# Fitting a three-helix minibinder to a CoA-binding protein

The surface this binder covers runs from a helix near the middle of the target's sequence, across several loops, to its C-terminal end. It mixes exposed hydrophobic side chains with charged ones and stretches of accessible backbone. The target is a CoA-binding protein from Myxococcia, possibly one domain of it, and the binder has 70 residues.

Target sequence: MGLAVAPETAETSRVELPSHVADLLGRTRRQGTIVAVLGASNDRSKFGNIIVRDLVRKGFSVRPINPHASEVCGLPCHPTLAAAGRIHIADFVVPPEVSRRIVSDLKGSEADVLWFQPGSFDAEVVALARTKVPLVVAGPCIMVEAE

Starting binder: MSFEERFKEFVEYFRNYYESAKRKGGSEELLNLLKNMLRMLDKGYKFMSKLPPETRDKVLEAFLKDLMFP

This is the structural model for those sequences.
Amino acid sequence: MGLAVAPETAETSRVELPSHVADLLGRTRRQGTIVAVLGASNDRSKFGNIIVRDLVRKGFSVRPINPHASEVCGLPCHPTLAAAGRIHIADFVVPPEVSRRIVSDLKGSEADVLWFQPGSFDAEVVALARTKVPLVVAGPCIMVEAE
Amino acid sequence: MSFEERFKEFVEYFRNYYESAKRKGGSEELLNLLKNMLRMLDKGYKFMSKLPPETRDKVLEAFLKDLMFP
């Protein structure tokens, strides 16, 4: 069993997230919310850099994931999601084929939520993710949702 | 859905975030990063929309992948 969110975005539209996901993003909970950013980068022109910096500024406990870096934005960087320990939200900022490979290897205990940024998923990835965890978010940008 | 449509949805998500952050007085560093990203996306899209339709989606996909991911 799994949940997928297909939120609408626009200045006049509302985005609905599962209540547990909304809780994890709540301003009073952020210190205890651990977000892994898969595709994190020290290249300041990349979304993986911007997202790490934004989430840190907003008070989340961020764990960058990138097999080619030991440090991202001054934080220890882990080579895989599994190496990063227990995570609340795994935020995917990688191409869909990379997302698929990572998701196919998941046991389902690594994170509470699999969150795919725009450009990081297709229908196959989402379907596979639903077999791994109950909470899947695909489409919305986590920076937008975590005001 | 075409890749072009997905690309436009992606740009719109970040445009909304940038405008919201700007209205709320977000840090100059964050605003500059988002503005830069949006400028690059816009320039890339404008250039590639002049390409033949049969190659456009592939080139846009490669551009987005190179821009967004390490």
């Amino acid at each position: 069993m799994g949940l997928a969110v297909a939120p609408e975005t626009a200045e006049t539209s509302r985005v609905e997230l599962p209540s547990h996901v909304a809780d994890l993003l709540g301003r009073t909970r952020r210190q205890g919310t651990i977000v892994a950013v898969l595709g994190a980068s020290n290249d300041r022109s990349k979304f993986g850099n911007i997202i790490v910096r934004d989430l840190v500024r907003k008070g989340f406990s961020v764990r960058p994931i990138n097999p080619h870096a030991s440090e991202v934005c001054g934080l220890p960087c882990h080579p895989t999601l599994a190496a990063a320990g227990r995570i609340h939200i795994a935020d995917f900022v990688v191409p869909p084929e990379v997302s698929r490979r990572i998701v196919s290897d998941l046991k389902g205990s690594e994170a509470d939520v699999l969150w795919f940024q725009p450009g990081s998923f297709d229908a196959e990835v989402v379907a596979l993710a639903r077999t791994k965890v109950p909470l899947v978010v695909a489409g919305p940008c986590i920076m937008v949702e975590a005001e | 859905m075409s890749f072009e449509e997905r690309f436009k949805e992606f740009v719109e998500y970040f445009r909304n975030y940038y405008e919201s952050a700007k209205r709320k007085g977000g840090s100059e560093e964050l605003l500059n990063l988002l503005k830069n990203m949006l400028r690059m996306l816009d320039k890339g899209y404008k250039f590639m929309s002049k390409l033949p339709p049969e190659t456009r989606d592939k080139v846009l996909e490669a551009f987005l992948k190179d821009l967004m991911f390490p």

Every structure and binding verdict here is computed, and none is measured. A script picks the mutations, always in the binder, and each variant is compared with the baseline, the best design so far.

## Helix 1 and its neighbors

We begin with p.Tyr17Asn, p.Leu33Ala and p.Met68Leu. Binder Tyr17 rests on target Val144, Leu33 on target Ile50, and Met68 grazes target Lys46, Phe47 and Pro118. The way I see it, this is a large predicted gain for binding, and it becomes the baseline. The binder shifts, Ala33 meets target Phe47, and Asn17 hydrogen-bonds to the backbone of target Gly139 and Cys141. A short amide plausibly suits that exposed backbone, though the three mutations share the credit.

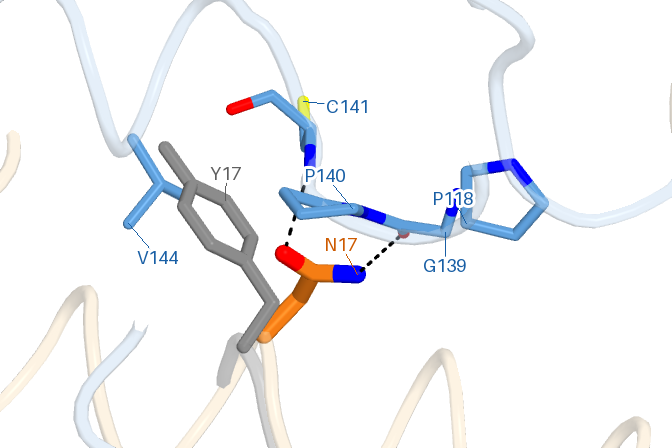
p.Tyr17Asn near target Gly139, Cys141 and Val144, with the old binder laid onto the new pose (old side chain gray, new orange, target blue). Dashes in these pictures mark polar contacts in a single prediction; the text follows the consensus of the predictions, so the two can differ.

Next come p.Ala21Arg and p.Arg23Tyr. Binder Ala21 touches target Val144, while Arg23 lies against target Ala10 and the like-charged Arg14. For this variant, predicted binding deteriorates sharply. No reliable placement emerges, so I can only guess that arginine is too bulky for alanine's spot.

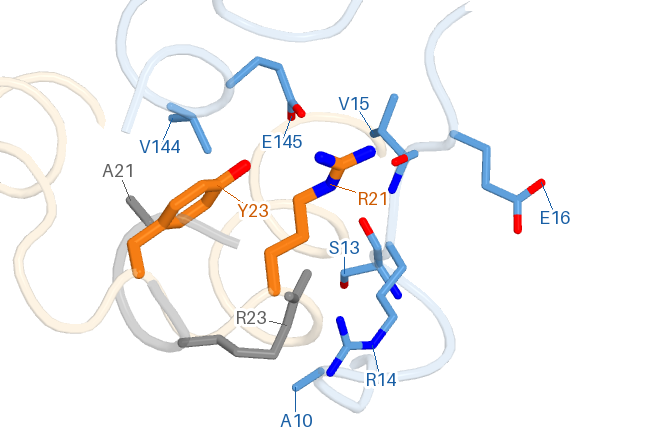
p.Ala21Arg and p.Arg23Tyr, overlaid on the earlier pose, near target Arg14 and Val144.

Now take p.Phe7Met, p.Phe10Gln and p.Leu30Ile, at positions touching target Leu3, Gly119, and Met143 with Val144, respectively. The predicted interface is about equal to that of the baseline, which stays. Met7 has no lasting contact, Gln10 hydrogen-bonds to the backbone of target Gly119, and Ile30 keeps target Met143. Neither aromatic ring seems essential.

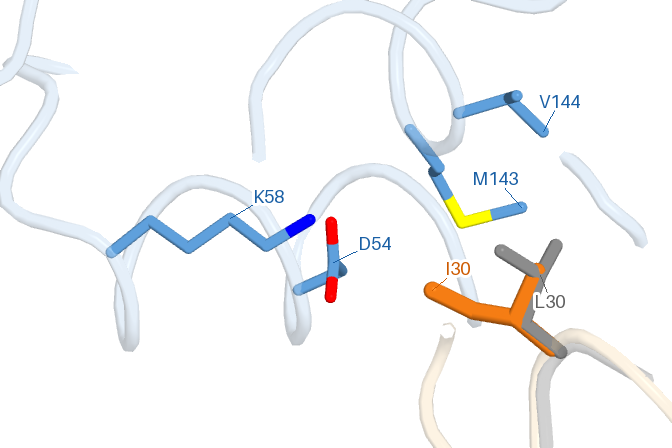
p.Leu30Ile near target Met143 and Val144.

The following variant combines p.Arg15Leu, p.Asn17Ile and p.Phe69Tyr. Binder Arg15 skims the target's N-terminus, Asn17 makes its backbone bonds, and Phe69 covers target Val93, Val94 and Pro95. The short version: predicted binding is much worse. The pose moves, with Tyr69 keeping that patch and adding a bond to target Gly119. I suspect Ile17, which touches target Cys141 and Val144 but has no side-chain group for hydrogen bonding.

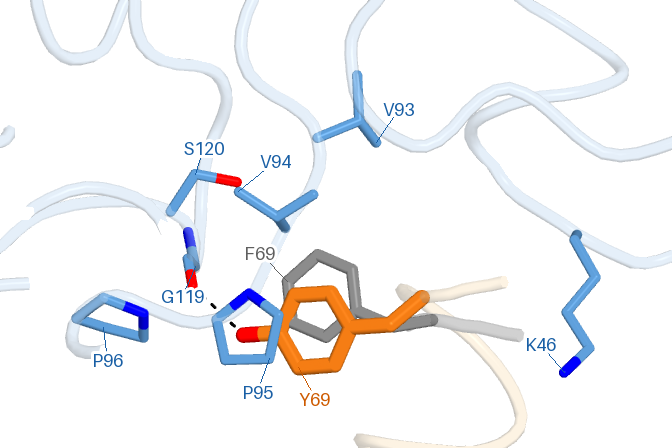
p.Phe69Tyr near target Val93, Val94, Pro95 and Gly119.

Then come p.Lys8Phe, p.Arg15Tyr, p.Asn17Leu and p.Leu30Phe. Binder Lys8 touches target Val5, Arg15 grazes it, Asn17 holds the Gly139–Cys141 loop of the target, and Leu30 meets target Met143 and Val144. I read this as a large predicted loss for binding. In a shifted pose, Phe30 also reaches target Phe47 and Cys141, but Leu17 makes no hydrogen bonds. Extra hydrophobic contact apparently cannot replace them.

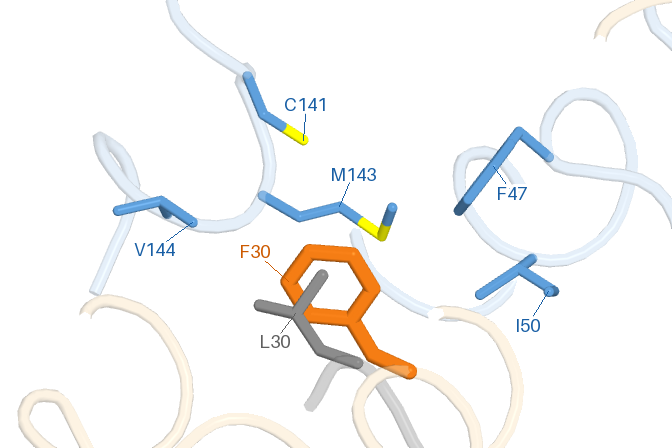
p.Leu30Phe near target Phe47, Cys141, Met143 and Val144.

## Around the rim

Consider p.Phe10Trp, p.Ser27Thr, p.Glu29Ala and p.Leu38Met. Binder Phe10 sits on target Gly119, and Glu29 touches target Ile50 and forms a salt bridge with Arg53. Ser27 and Leu38 only brush target Arg57 and Met1. Binding probably deteriorates badly here, by the prediction. The complex is too uncertain to interpret, though crowding by tryptophan is one possibility.

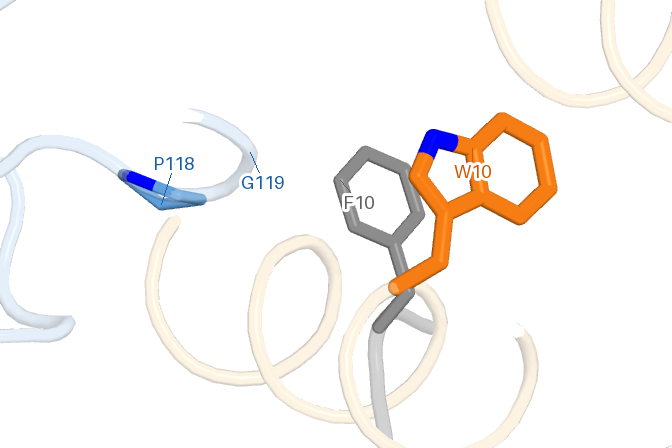
p.Phe10Trp, overlaid on the earlier pose, near target Pro118 and Gly119.

With p.Tyr45Thr and p.Leu67Tyr, the old residues rest on target Gly2 and Leu3 and skim target Lys46, respectively. The modelled interface is worse than the baseline's. Thr45 loses touch with the target's N-terminus, and Tyr67 gains nothing, so the smaller side chain may give up useful packing.

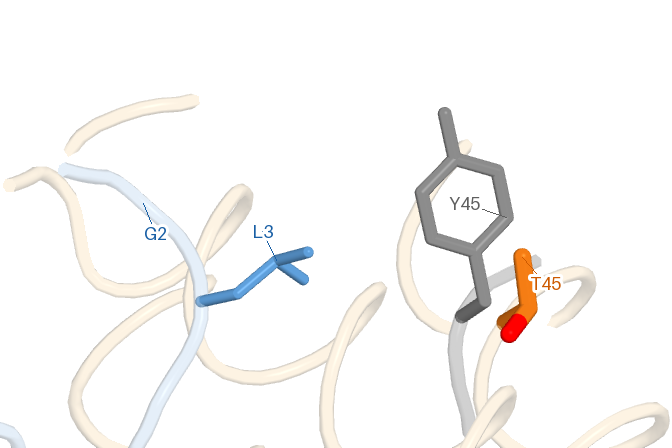
p.Tyr45Thr near target Gly2 and Leu3.

Another set is p.Lys8Gln, p.Asn17Arg, p.Glu29Gln and p.Pro70Gln. The original residues meet target Val5, the Gly139–Cys141 backbone, Ile50 with Arg53, and Ser41, in that order. In short, expect much weaker binding. The binder finds no dependable position. Arginine may be too long for asparagine's site, but any of the four could contribute.

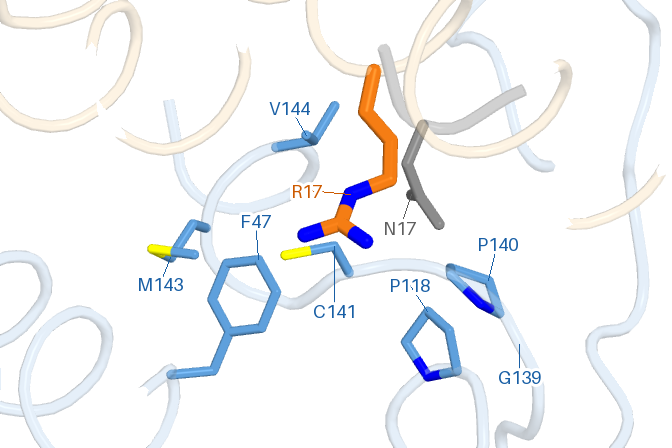
p.Asn17Arg near target Gly139, Pro140 and Cys141.

Next are p.Val11Tyr and p.Glu29Gln. Binder Val11 touches target Met1 and Leu3, and Glu29 pairs with target Arg53. To my eye, this is a predicted non-event for binding, and the baseline stands. Tyr11 has no stable partner, and Gln29 only grazes target Ile50 and Arg53. The salt bridge looks dispensable, as solvent-exposed ones often are.

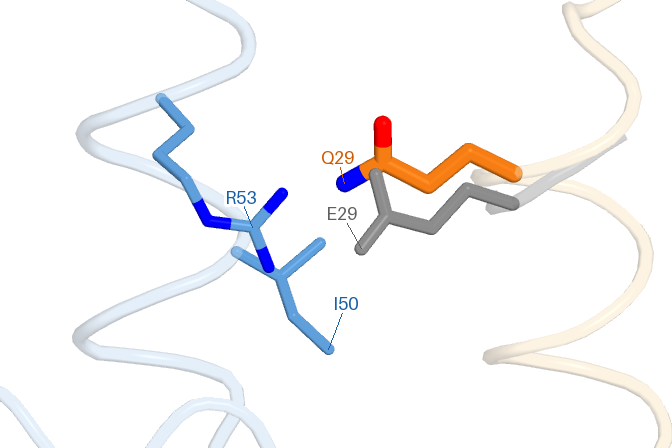
p.Glu29Gln near target Ile50 and Arg53.

## Target Phe47 and the N-terminal loop

The next pair is p.Met37Val and p.Val59Ala. Binder Met37 leans on target Phe47, while Val59 has no consistent target contact. For this variant, predicted binding improves, and both mutations join the baseline. Val37 still meets the same ring, and Ala59 stays off the interface. A compact, less flexible side chain may fit better, but the contacts don't explain the gain.

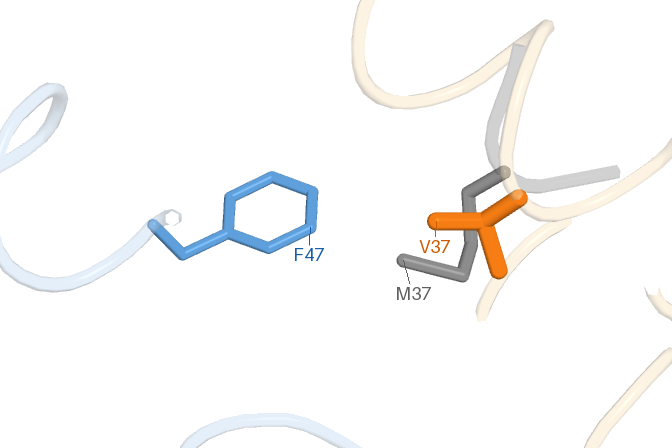
p.Met37Val beside target Phe47.

Now come p.Tyr13Leu, p.Asn16Tyr and p.Gly26Leu. Binder Tyr13 lies on target Pro118, Phe121 and Gly139, Asn16 brushes target Glu8, and Gly26 has no regular partner. The computed interface roughly matches the baseline's, so nothing is kept. Leu13 retains those contacts, Tyr16 reaches target Pro7, Arg14 and Val15, and Leu26 finds target Val144. Why the added contacts bring no benefit is unclear.

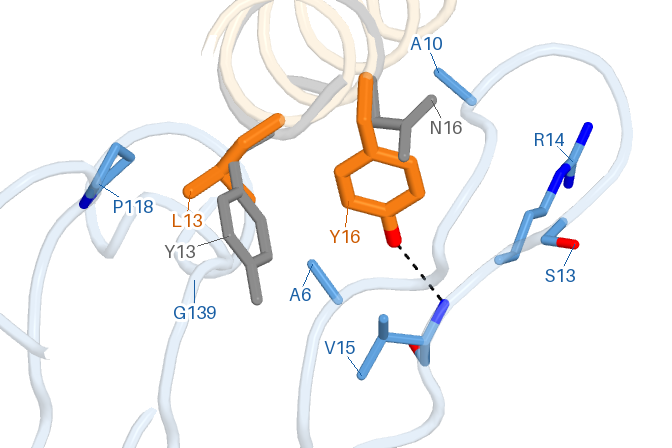
p.Tyr13Leu and p.Asn16Tyr near target Arg14, Val15, Pro118 and Gly139.

## The binder's tail and the opposite edge

Take p.Glu29Gln, p.Lys65Arg, p.Leu68Arg and p.Phe69Ser. Binder Glu29 pairs with target Arg53, Lys65 touches target Pro95, Leu68 meets target Phe47, and Phe69 covers the target's Val93–Pro95 patch. The short version: likely far weaker binding in the model. The pose shifts, Arg65 pairs with target Glu97, Ser69 bonds to target Lys46, and Arg68 moves onto the vacated patch. Arginine is probably a poor substitute for a ring on that nonpolar surface.

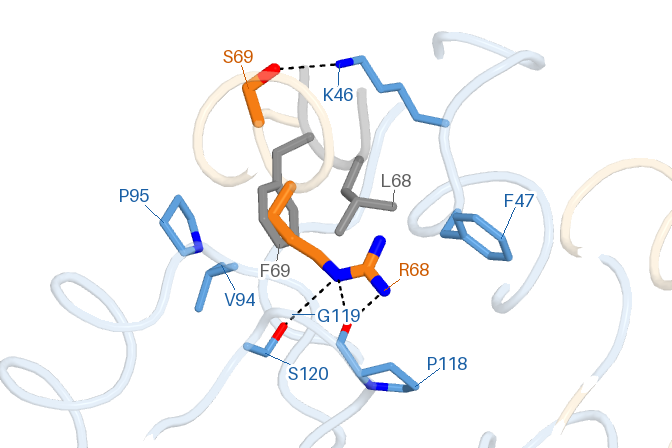
p.Leu68Arg and p.Phe69Ser near target Lys46, Phe47, Val94 and Pro95.

Then we have p.Glu12Trp and p.Phe69His. Binder Glu12 has no persistent contact, and Phe69 sits on its hydrophobic patch. As I see it, this is a predicted loss for binding. Trp12 touches target Ala6, while His69 leaves the patch and makes a backbone bond to target Lys46. In the altered pose, binder Leu68 abandons target Phe47 for Val94 and Pro95, suggesting that one side chain cannot cover both sites.

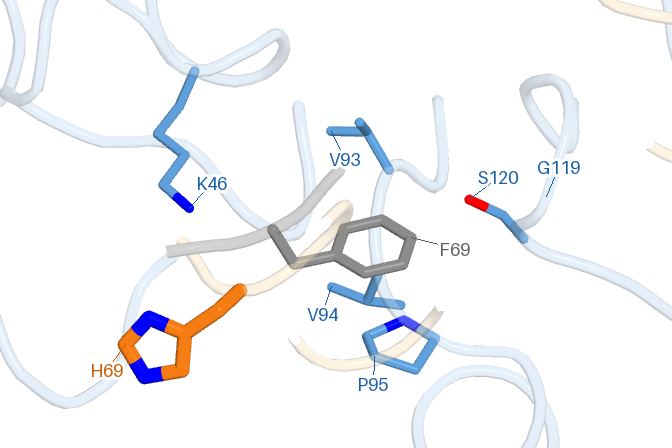
p.Phe69His near target Lys46, Val93, Val94 and Pro95.

This variant carries p.Asn17His, p.Lys24Tyr, p.Leu30Gly and p.Lys65Glu. Binder Asn17 bonds to target Gly139 and Cys141, Lys24 pairs with target Glu145, Leu30 touches target Met143 and Val144, and Lys65 touches target Pro95. Predicted binding drops steeply. The binder moves, His17 keeps only the bond to target Cys141, and the other three lose most of their original contacts. The damage is probably shared, and glycine may also loosen helix 2.

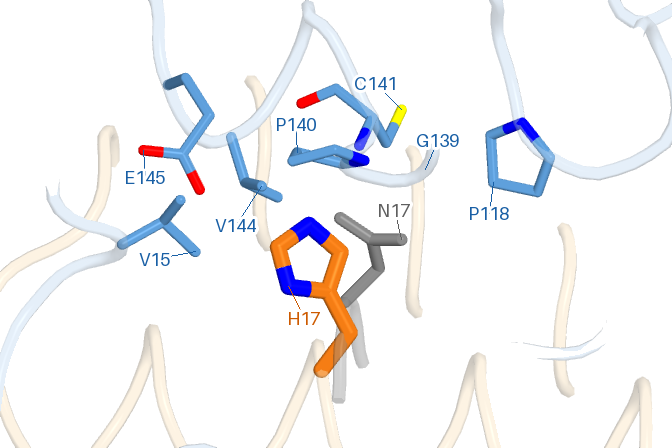
p.Asn17His near target Gly139, Pro140, Cys141 and Val144.

Next come p.Ala21Ser and p.Asp66Glu. Binder Ala21 now only grazes target Val144, and Asp66 bonds through its backbone to target Lys46. The predicted interface is on a par with the baseline, which remains. Both contacts survive, as seems reasonable when one side chain stays small and the other plays no direct part in the bond.

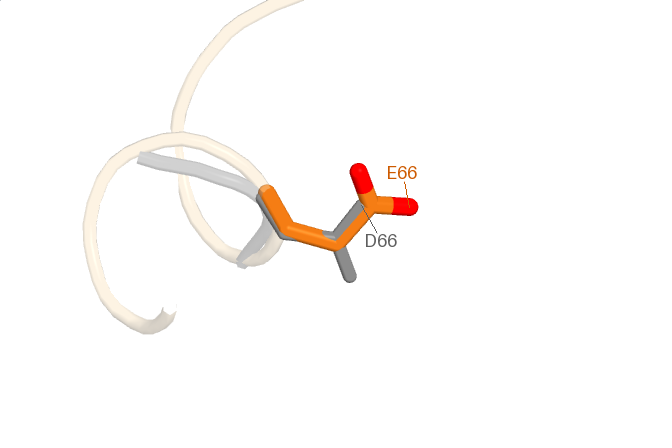
p.Asp66Glu, with no target residue close enough to draw.

## Across the hydrophobic center

Consider p.Phe10Gln, p.Asn16Tyr, p.Leu30Ile and p.Leu34Phe. The old residues touch target Gly119, Glu8 (lightly), Met143 with Val144, and Phe47, respectively. In brief, predicted binding is better, and all four enter the baseline. Tyr16 spreads over the target's N-terminal loop and Pro140, bonding to the backbone of Val15. Phe34 spans target Phe47, Cys141 and Val144. The other three mutations have appeared in neutral variants, so Phe34 is a tempting explanation, but nothing isolates it.

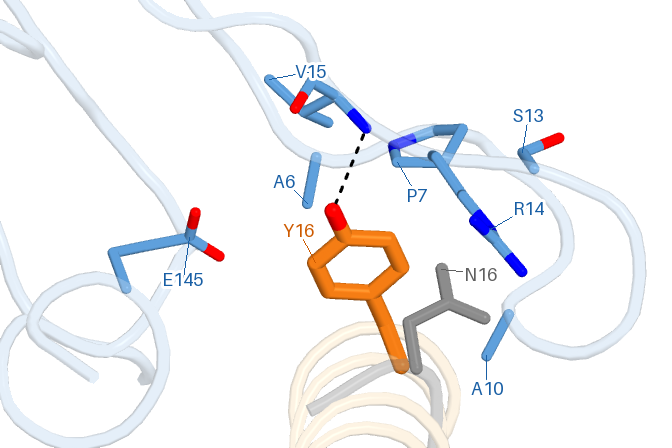
p.Asn16Tyr near target Ala6, Pro7, Ala10, Arg14 and Val15.

Now take p.Gln10Phe, p.Ile30Ala and p.Phe69Ala. Binder Gln10 skims target Gly119, Ile30 touches target Met143, and Phe69 covers target Val93 to Pro95. My reading is a predicted loss for binding. Phe10 and Ala30 retain those partners, but Ala69 leaves the patch, and binder Leu68 again moves over from target Phe47. The missing ring is the likeliest cause.

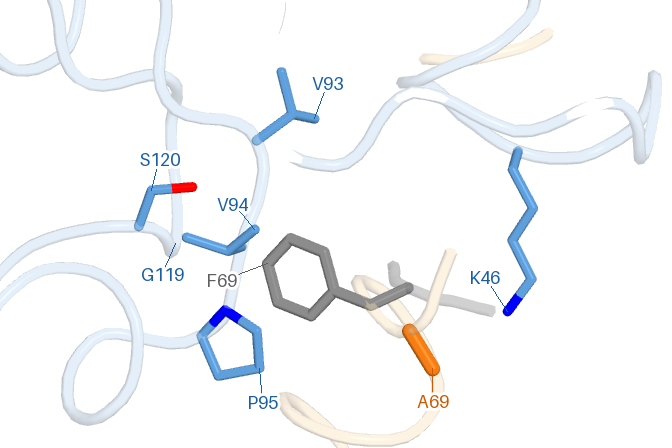
p.Phe69Ala near target Lys46, Val93, Val94 and Pro95.

With p.Val37Gly and p.Asp66Pro, the residues replaced are one that rests on target Phe47 and one whose backbone bonds to target Lys46. For this variant, modelled binding deteriorates greatly. Gly37 loses its contact, and both Pro66 and binder Leu67 lose their bonds to that lysine. Glycine and proline are poor helix residues, so local distortion may compound the losses.

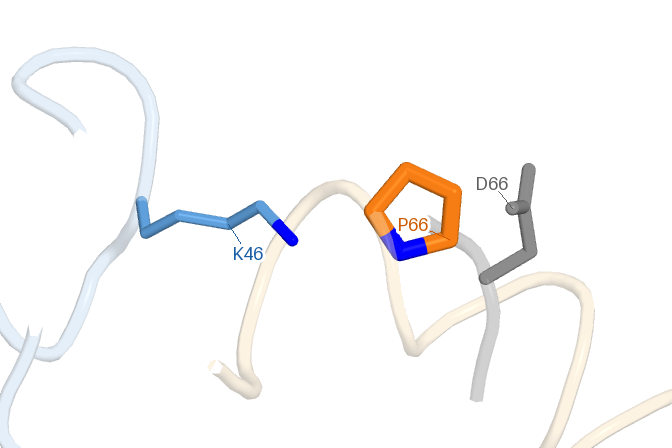
p.Asp66Pro near target Lys46.

Another combination is p.Tyr13Met, p.Asn17Tyr, p.Ile30Glu and p.Pro52Asn. Binder Tyr13 touches target Ala6, Phe121 and Gly139, Asn17 makes its backbone bonds, Ile30 meets target Met143, and Pro52 lies off the interface. The predicted interface is far worse than the baseline's. Met13 nearly disengages, Tyr17 keeps only the bond to target Gly139, and Glu30 sits near the like-charged target Asp54. Each plausibly contributes.

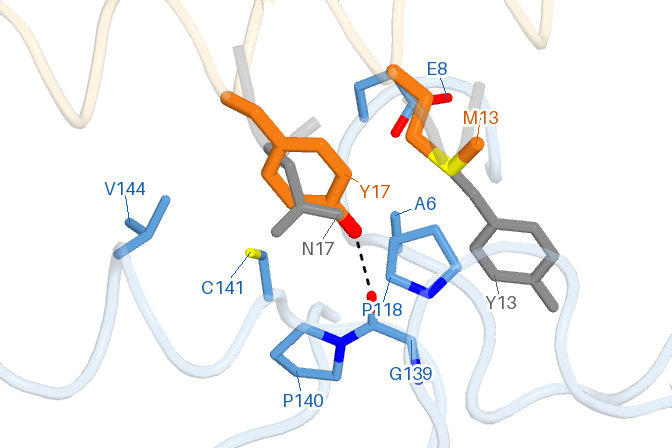
p.Asn17Tyr and p.Tyr13Met near target Ala6, Pro118, Gly139 and Cys141.

## What this target wants

The best design carries p.Phe10Gln, p.Asn16Tyr, p.Tyr17Asn, p.Leu30Ile, p.Leu33Ala, p.Leu34Phe, p.Met37Val, p.Val59Ala and p.Met68Leu. Its interface is confidently modelled, and its predicted binding is far better than that of the start.

Final binder: MSFEERFKEQVEYFRYNYESAKRKGGSEEILNAFKNVLRMLDKGYKFMSKLPPETRDKALEAFLKDLLFP

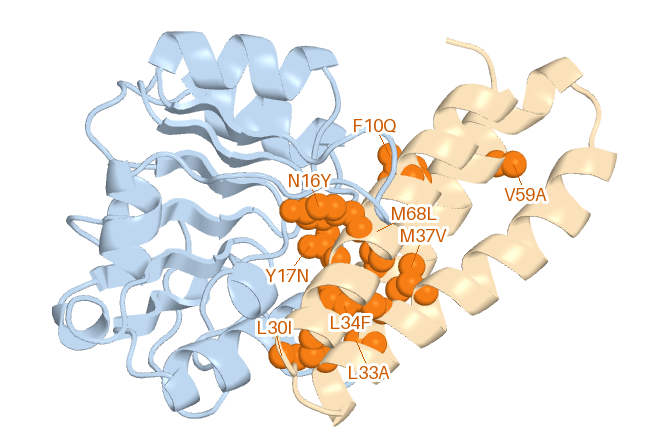
The final complex, with the target pale blue, the binder pale orange and the changed side chains as orange spheres.

The predictions favor asparagine at binder position 17, bonding to the backbone of both target Gly139 and Cys141. Every variant replacing it fares far worse, though always alongside other mutations. They also favor phenylalanine at 69 over target Val93, Val94 and Pro95, and nonpolar side chains around target Phe47: here the binder's Ala33, Phe34, Val37 and Leu68.

In support, binder Tyr16 covers the target's N-terminal loop, position 13 accepts tyrosine or leucine, and leucine or isoleucine at 30 meets target Met143. The backbone at binder positions 66 and 67 holds target Lys46. Position 10 and the salt bridge from 29 appear more forgiving.

The predictions argue against small or polar residues at 69, bulk at 21, an acid at 30, and glycine or proline in the contacting helices. These are inferences from grouped mutations, and whether any of the designs really binds remains unknown.